The starting design was a 118-residue nanobody (VHH) modelled against a phosphopantetheine-binding protein from Eubacteriales. All structures and effects on binding described here came from computation, not from experiment.

Target sequence: MALTIEALRALLAEACGEAEAGMPGTDLLERELLDSLALILLLEGLEDRGIELSPARLPRETFRTAESILEAVERAARESGDGISRTF

Starting nanobody: EVQLVESGGGLVQPGGSLTLSCAASGSISSSALMAWYRQAPGKKRELVAGIVSPIRIYYADSVKGRFTISRDNAKNSVYLQMNSLRAEDTAVYYCAVFSIRSDGEPHWGQGTLVTVSS

Backbone model:
Amino acid sequence: MALTIEALRALLAEACGEAEAGMPGTDLLERELLDSLALILLLEGLEDRGIELSPARLPRETFRTAESILEAVERAARESGDGISRTF
Amino acid sequence: EVQLVESGGGLVQPGGSLTLSCAASGSISSSALMAWYRQAPGKKRELVAGIVSPIRIYYADSVKGRFTISRDNAKNSVYLQMNSLRAEDTAVYYCAVFSIRSDGEPHWGQGTLVTVSS
């Protein structure tokens, strides 16, 4: 079952502690909504859904919007199916 | 470079209390996330509590109401007051610091063991 943009926006609102983070078009970096705690909670929420992102291996711009995050999630899902995994 | 040293672990009876301390050497932003994680044998490391500021604090559901995180920026330290301890709280507790410039790559301490047993 794939992650939807709506589910990701709900997770972002919860992780950032601000409803604005879940609204369409929000620039999470410009609005400074994605602090270190928000990022940790986002990654844990994705991991709970079987999705592993590696922020150390991703450009900071990946986290600018819900759409760019979803693209990274979908790319990670393809790479996981190929046996590639992130190393901490 | 930041180095983290935890202290305060030990053996305690169920229902007891401990205070964990973590002192950082080096410069830490006053807005950096400082956190406590724990890892029990055979389990994944889990986030227990995190603090960015007095108004931005996180607790895992399993410890909410029993544990209190605080930080003292003047001492570069973070604390975890653990009350009403239970056997399932037994774990190695790790201090972590996340800087904005090292997203997703924390600085870890060496760990301090907490054992809750009769």
């Amino acid at each position: 079952m794939a992650l939807t943009i709506e589910a990701l926006r709900a997770l972002l609102a919860e992780a950032c502690g601000e409803a604005e983070a879940g609204m369409p078009g929000t620039d999470l970096l410009e609005r400074e909504l994605l602090d270190s705690l928000a990022l940790i909670l986002l990654l844990e929420g994705l991991e709970d859904r079987g999705i592993e992102l590696s922020p150390a291996r991703l450009p900071r711009e990946t986290f600018r919007t819900a759409e760019s995050i979803l693209e990274a999630v979908e790319r990670a899902a393809r790479e996981s199916g190929d046996g590639i995994s992130r190393t901490f | 470079e930041v180095q983290l040293v935890e202290s305060g672990g030990g053996l305690v009876q169920p229902g007891g209390s401990l205070t964990l301390s973590c002192a950082a050497s080096g410069s830490i932003s006053s807005s950096a996330l400082m956190a406590w994680y724990r890892q029990a044998p055979g389990k994944k490391r889990e986030l227990v509590a995190g603090i960015v500021s007095p108004i931005r604090i996180y607790y895992a559901d399993s410890v909410k109401g029993r544990f209190t995180i605080s930080r003292d920026n003047a001492k570069n330290s973070v604390y975890l007051q653990m009350n009403s301890l239970r056997a399932e709280d037994t774990a190695v507790y790790y201090c972590a610091v996340f800087s904005i410039r090292s997203d997703g790559e924390p600085h870890w301490g060496q760990g301090t063991l907490v054992t809750v047993s009769s």

Residues are numbered sequentially along each chain and belong to the binder unless marked as the target's. The nanobody sat on a mostly helical surface, with L33 of CDR1 and V52, R56 and Y58 of CDR2 gathered around target L37. F98 of CDR3 lay against target I40, and framework L47 against target E44. Each variant was built on the best design so far, called the parent.

The L33V+S102T variant was predicted to bind less tightly than the parent. L33 had rested on target S36 and L37, whereas S102 in CDR3 had no stable contact. The variant could not be placed reliably on the target, and this comparison did not separate the two mutations.

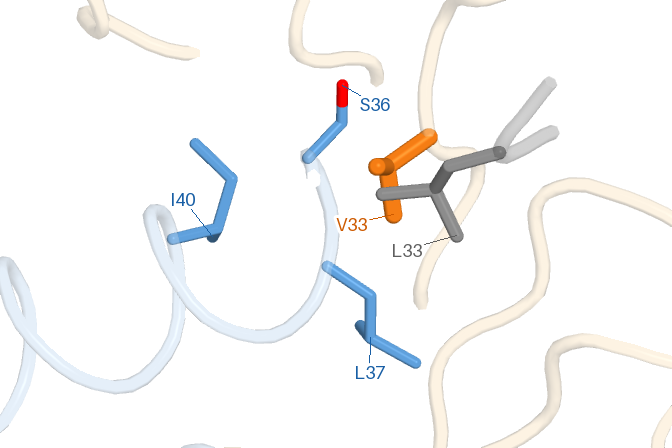
L33V beside target S36, L37 and I40, with the old side chain in gray, the new one in orange and target residues in blue. These views use one predicted model apiece and draw its polar contacts as dashes; some don't hold up in repeat predictions, and the text doesn't count them.

When R56I was introduced, predicted binding weakened. R56 had formed a salt bridge with target D35, hydrogen-bonded to the backbone of target A15 and touched target C16 and L37. An isoleucine side chain can make neither polar interaction, which may be why no dependable binding mode emerged.

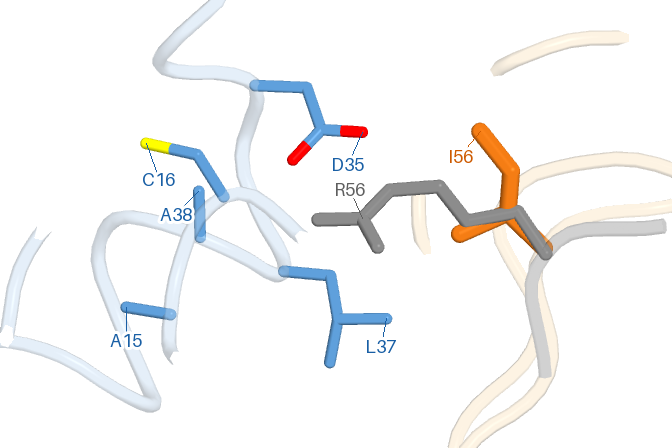
R56I laid onto the parent's pose, near target A15, C16, D35 and L37.

Relative to the parent, G104R gave an equivalent binder in the model. Neither glycine nor arginine held a steady contact from this CDR3 position, although nearby S102 came to touch target L39. The starting design remained the parent.

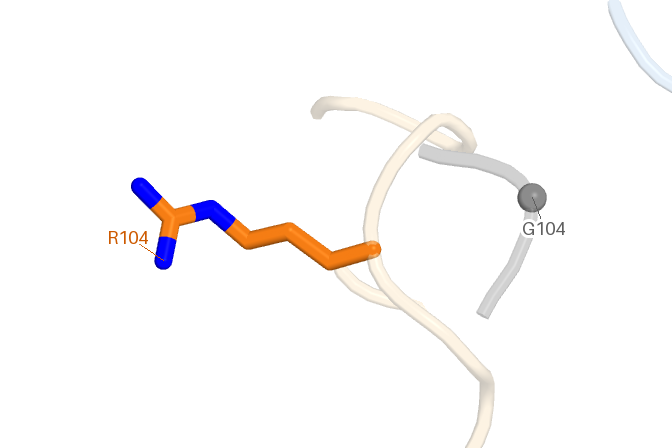
G104R, with the parent laid onto the variant's pose and no target residue close enough to be drawn.

The single L33V variant was expected to bind more weakly than the parent, so this mutation was unfavorable even without S102T. Leucine's packing on target S36 and L37 gave way to an uncertain pose. Valine branches next to the backbone, a shape that may have fitted this site poorly.

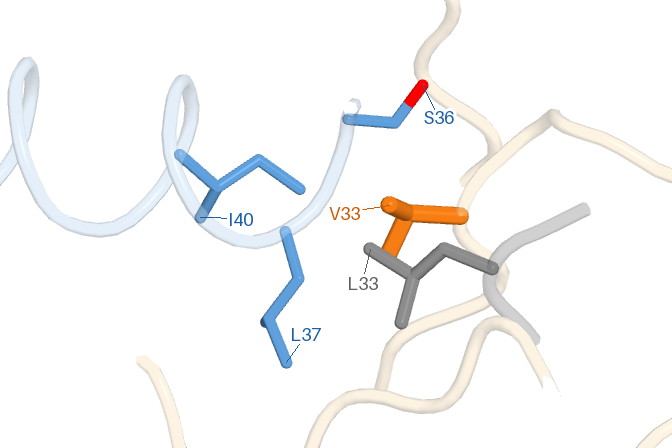
L33V alone, beside target S36, L37 and I40.

With R56H in the binder, computed binding declined, and the complex was poorly defined. Histidine is polar but shorter than arginine and mostly uncharged at neutral pH, so it probably could not link target D35 and the A15 backbone in the same way.

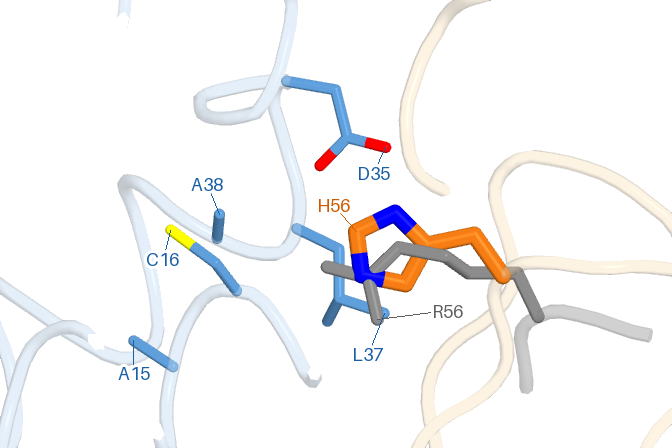
R56H near target A15, C16, D35 and L37.

Compared with the parent, P106F made the nanobody a better predicted binder. Proline at this CDR3 position had no lasting contact, whereas phenylalanine packed against target I40. The pose shifted, bringing F98 onto target S36 and L39, and I100 onto target L39. The ring plausibly extended the nonpolar surface that CDR3 offered to the helix. P106F was carried forward.

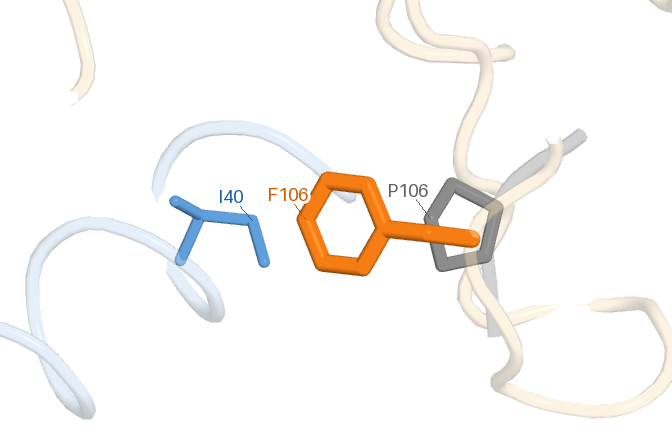
P106F beside target I40.

The F98Y variant was predicted to bind about as well as its new parent and was not kept. Tyrosine covered target S36, L39 and I40 as phenylalanine had, while L47 picked up a contact with target E44. The shared aromatic ring apparently sufficed, with the hydroxyl adding little.

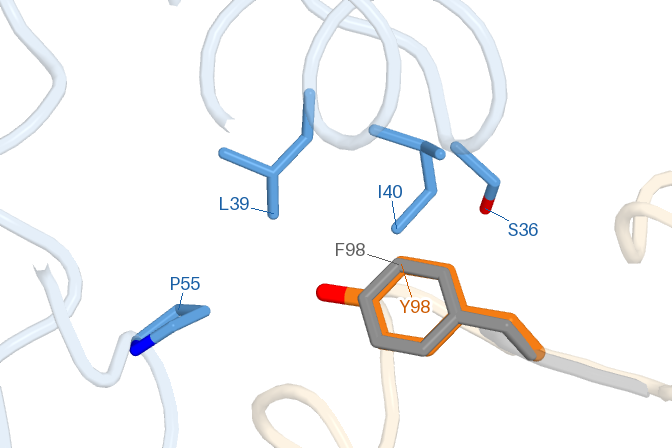
F98Y among target S36, L39, I40 and P55.

Introducing V52Y weakened modelled binding sharply. Valine had sat against target L37, and the tyrosine variant found no reliable placement. With other binder side chains already surrounding that leucine, there was probably too little room for a large ring.

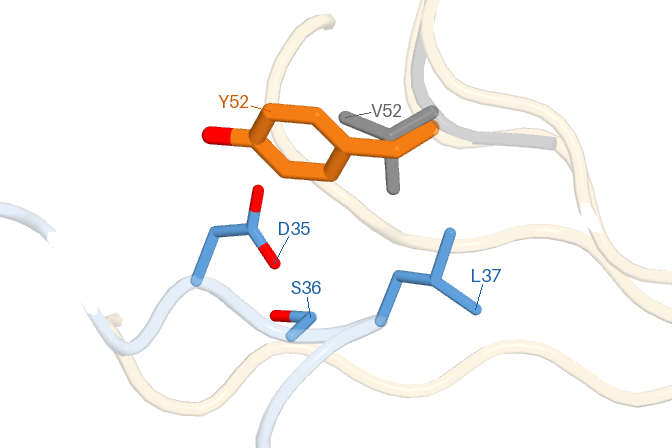
V52Y near target D35, S36 and L37.

Relative to the parent, F98V+S99K produced a poorer predicted binder. F98 had spanned target S36, L39 and I40, while S99 only grazed target S36. The variant's pose was unresolved. Loss of the ring, addition of a long charged side chain, or both could have been responsible.

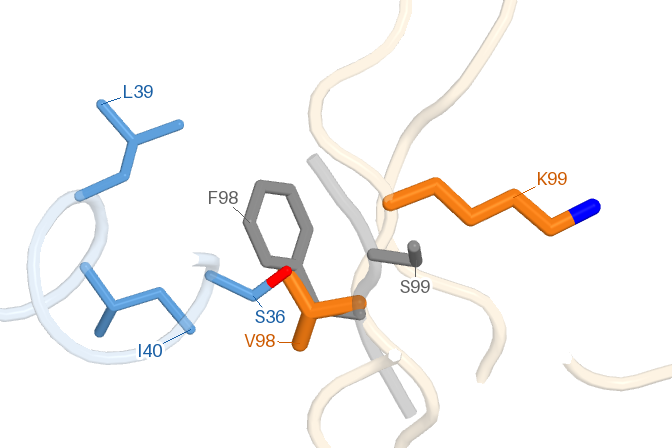
F98V+S99K beside target S36, L39 and I40.

The S31G variant was expected to match the parent in binding. Serine in CDR1 had only brushed target S36, whereas glycine made a backbone hydrogen bond to it. Elsewhere, a salt bridge between K44 and target E47 disappeared, perhaps offsetting the gain. Serine was retained.

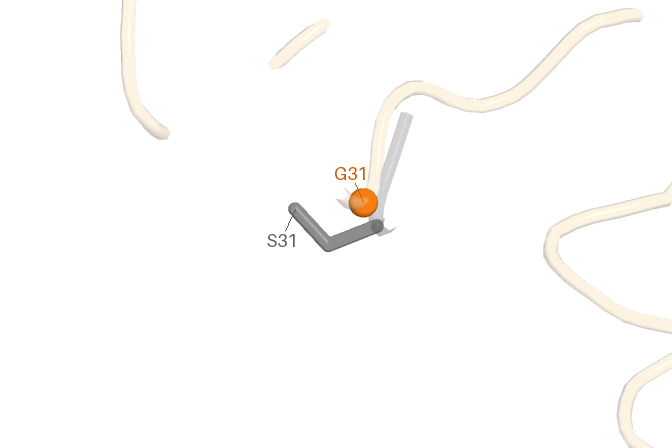
S31G, with no target residue near enough to be shown.

When S99I was introduced, predicted binding fell and the nanobody's placement became uncertain. Serine's marginal contact with target S36 did not explain this. A larger side chain may have disturbed the CDR3 loop, which could also have applied to the earlier lysine.

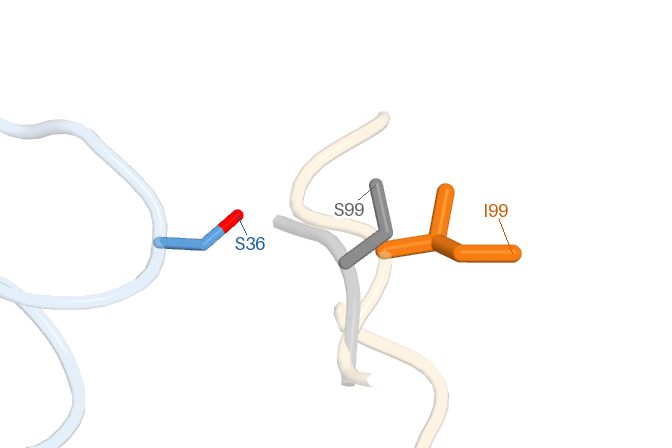
S99I next to target S36.

Against the parent, I57R+Y58S gave a weaker binder in the model. Position 57 still only skimmed target L37, and S58 still touched target L37 and L41. Serine presumably buried less of these leucines than tyrosine had, but a cost from I57R could not be excluded.

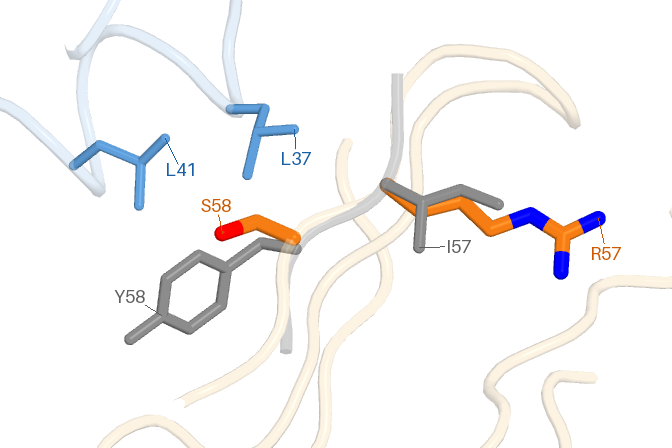
I57R+Y58S beside target L37 and L41.

The R56I variant, now built on the P106F parent, was predicted to bind far less tightly. Arginine had kept its links to target D35 and the A15 backbone through the shift in pose, and isoleucine again left the complex ill defined. The added CDR3 packing apparently could not stand in for those polar bonds.

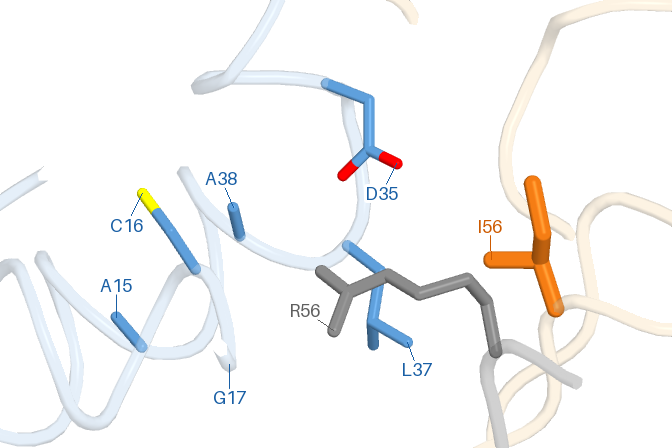
R56I in the P106F background, near target A15, C16, D35 and L37.

Introducing R56V caused a large drop in computed binding, with no trustworthy pose. Valine offers neither a charge for target D35 nor a side-chain donor for the backbone of target A15. Together, the substitutions at position 56 suggested a need for arginine's reach and positive charge.

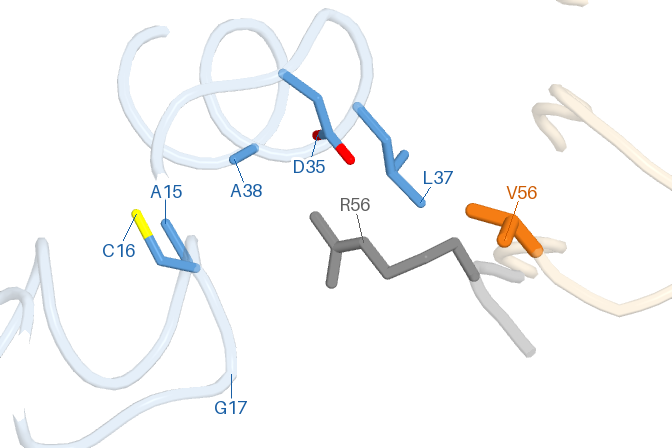
R56V near target A15, C16, D35 and L37.

Relative to the P106F parent, G104R made the nanobody a far better predicted binder. Glycine had scarcely reached target P55 and A56, whereas arginine packed against target P55 and hydrogen-bonded to the backbone of target P55 and L58. Contacts also formed between L47 and target E44, and between I100 and target D35. Arginine's long side chain ends in several donors well suited to backbone carbonyls. Because the same mutation had been neutral in the starting design, the shift accompanying P106F probably brought this site within reach. G104R joined the parent.

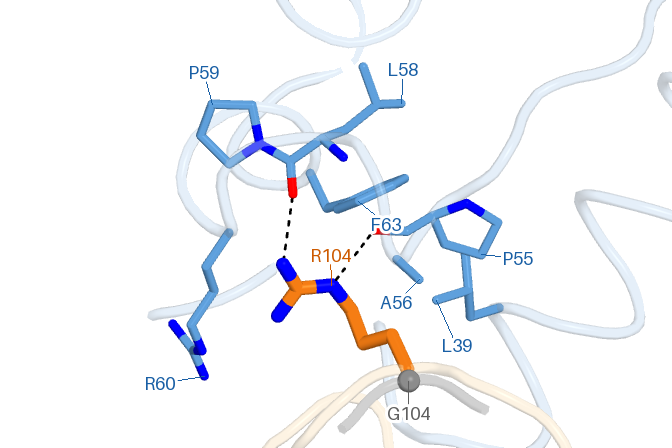
G104R among target L39, P55, A56, L58, R60 and F63.

The L33W variant was expected to bind much more weakly than this parent. Leucine had contacted target S36, L37 and I40, and tryptophan kept only the latter two. Y58 lost its hold on target L37 and L41, and L47 left target E44. New contacts from V52 and R56 to target D35, and from R104 to target L39, did not compensate. The bulky indole probably wedged one side of the interface open.

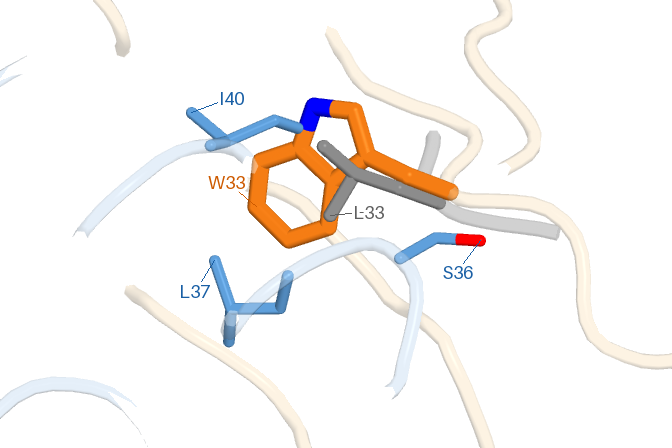
L33W beside target S36, L37 and I40.

With I100L introduced, modelled binding stayed about the same. Leucine preserved the packing on target L34 and D35 and the backbone hydrogen bond to target S36. It no longer packed against target S36 or L39, and F98 also lost contact with target S36. The preserved interactions may have mattered more than those lost. The parent kept isoleucine.

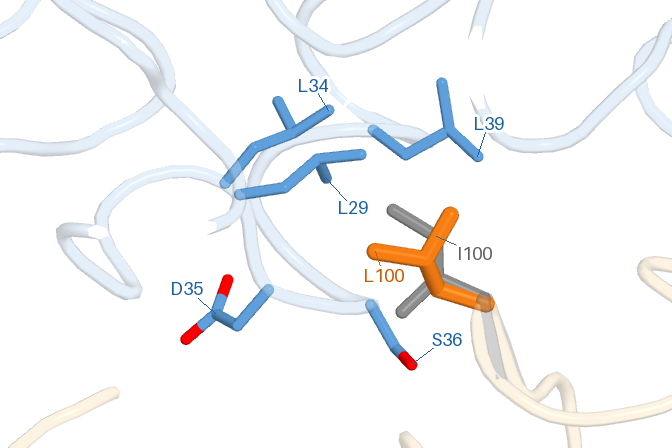
I100L among target L29, L34, D35, S36 and L39.

Compared with the parent, L33A+R101D yielded a better predicted binder. Alanine still touched target S36 and L37 but no longer reached target I40. In CDR3, R101 had made only glancing contact with target E32 and R60, whereas aspartate formed a salt bridge with target R60. S31 gained a backbone hydrogen bond to target S36, while I100 lost contact with target D35. R104 added packing on target F63 and a hydrogen bond between its backbone and that of target A56. Replacing a like charge with an opposite one plausibly helped, and alanine may have let CDR1 settle closer, but neither mutation was tested alone. Both were carried forward.

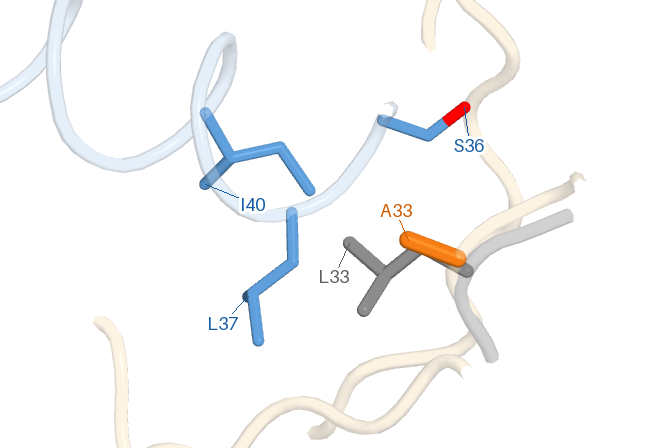
The L33A mutation of L33A+R101D, beside target S36, L37 and I40.

The I55G variant was predicted to bind about as tightly as the parent and was not adopted. Neither residue at this CDR2 position engaged the target steadily, consistent with a side chain that contributed little to the interface.

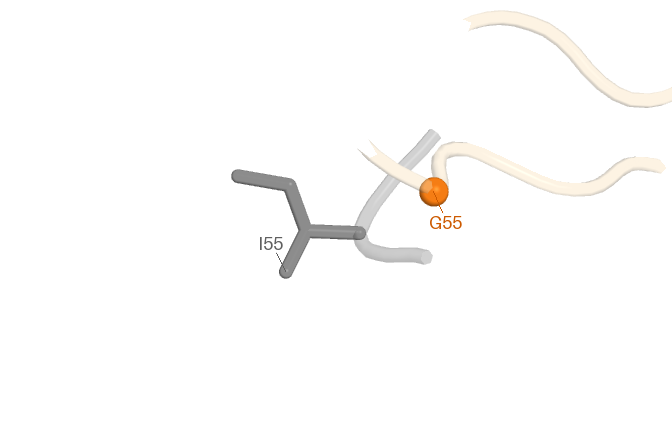
I55G, with no target residue close enough to appear.

The best design overall was L33A+R101D+G104R+P106F. It had a confidently modelled interface and was predicted to bind far better than the starting nanobody.

Final sequence: EVQLVESGGGLVQPGGSLTLSCAASGSISSSAAMAWYRQAPGKKRELVAGIVSPIRIYYADSVKGRFTISRDNAKNSVYLQMNSLRAEDTAVYYCAVFSIDSDREFHWGQGTLVTVSS

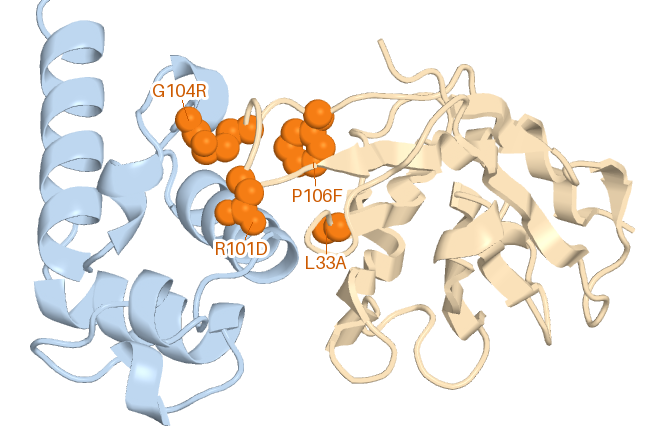
The final complex, with the target in pale blue, the binder in pale orange and side chains that differ from the start as orange spheres.

Overall, the predictions favored a binder that covered the hydrophobic patch of target L37, L39, I40 and L41 and anchored itself with polar bonds on either side. The cover came from compact V52, aromatic residues at 58, 98 and 106, and isoleucine or leucine at 100. Position 33 accommodated leucine or, alongside R101D, alanine. The favored anchors were R56 for target D35 and the A15 backbone, R104 for the backbone of target P55 and L58 once F106 was present, and probably D101 for target R60. The backbones of residues 31 and 100 also hydrogen-bonded to target S36.

The predictions disfavored large aromatic rings at 33 and 52, valine at 33, isoleucine at 99 and every tested replacement of R56. Removing the rings at 58 and 98 also appeared best avoided, although that evidence came only from paired mutations.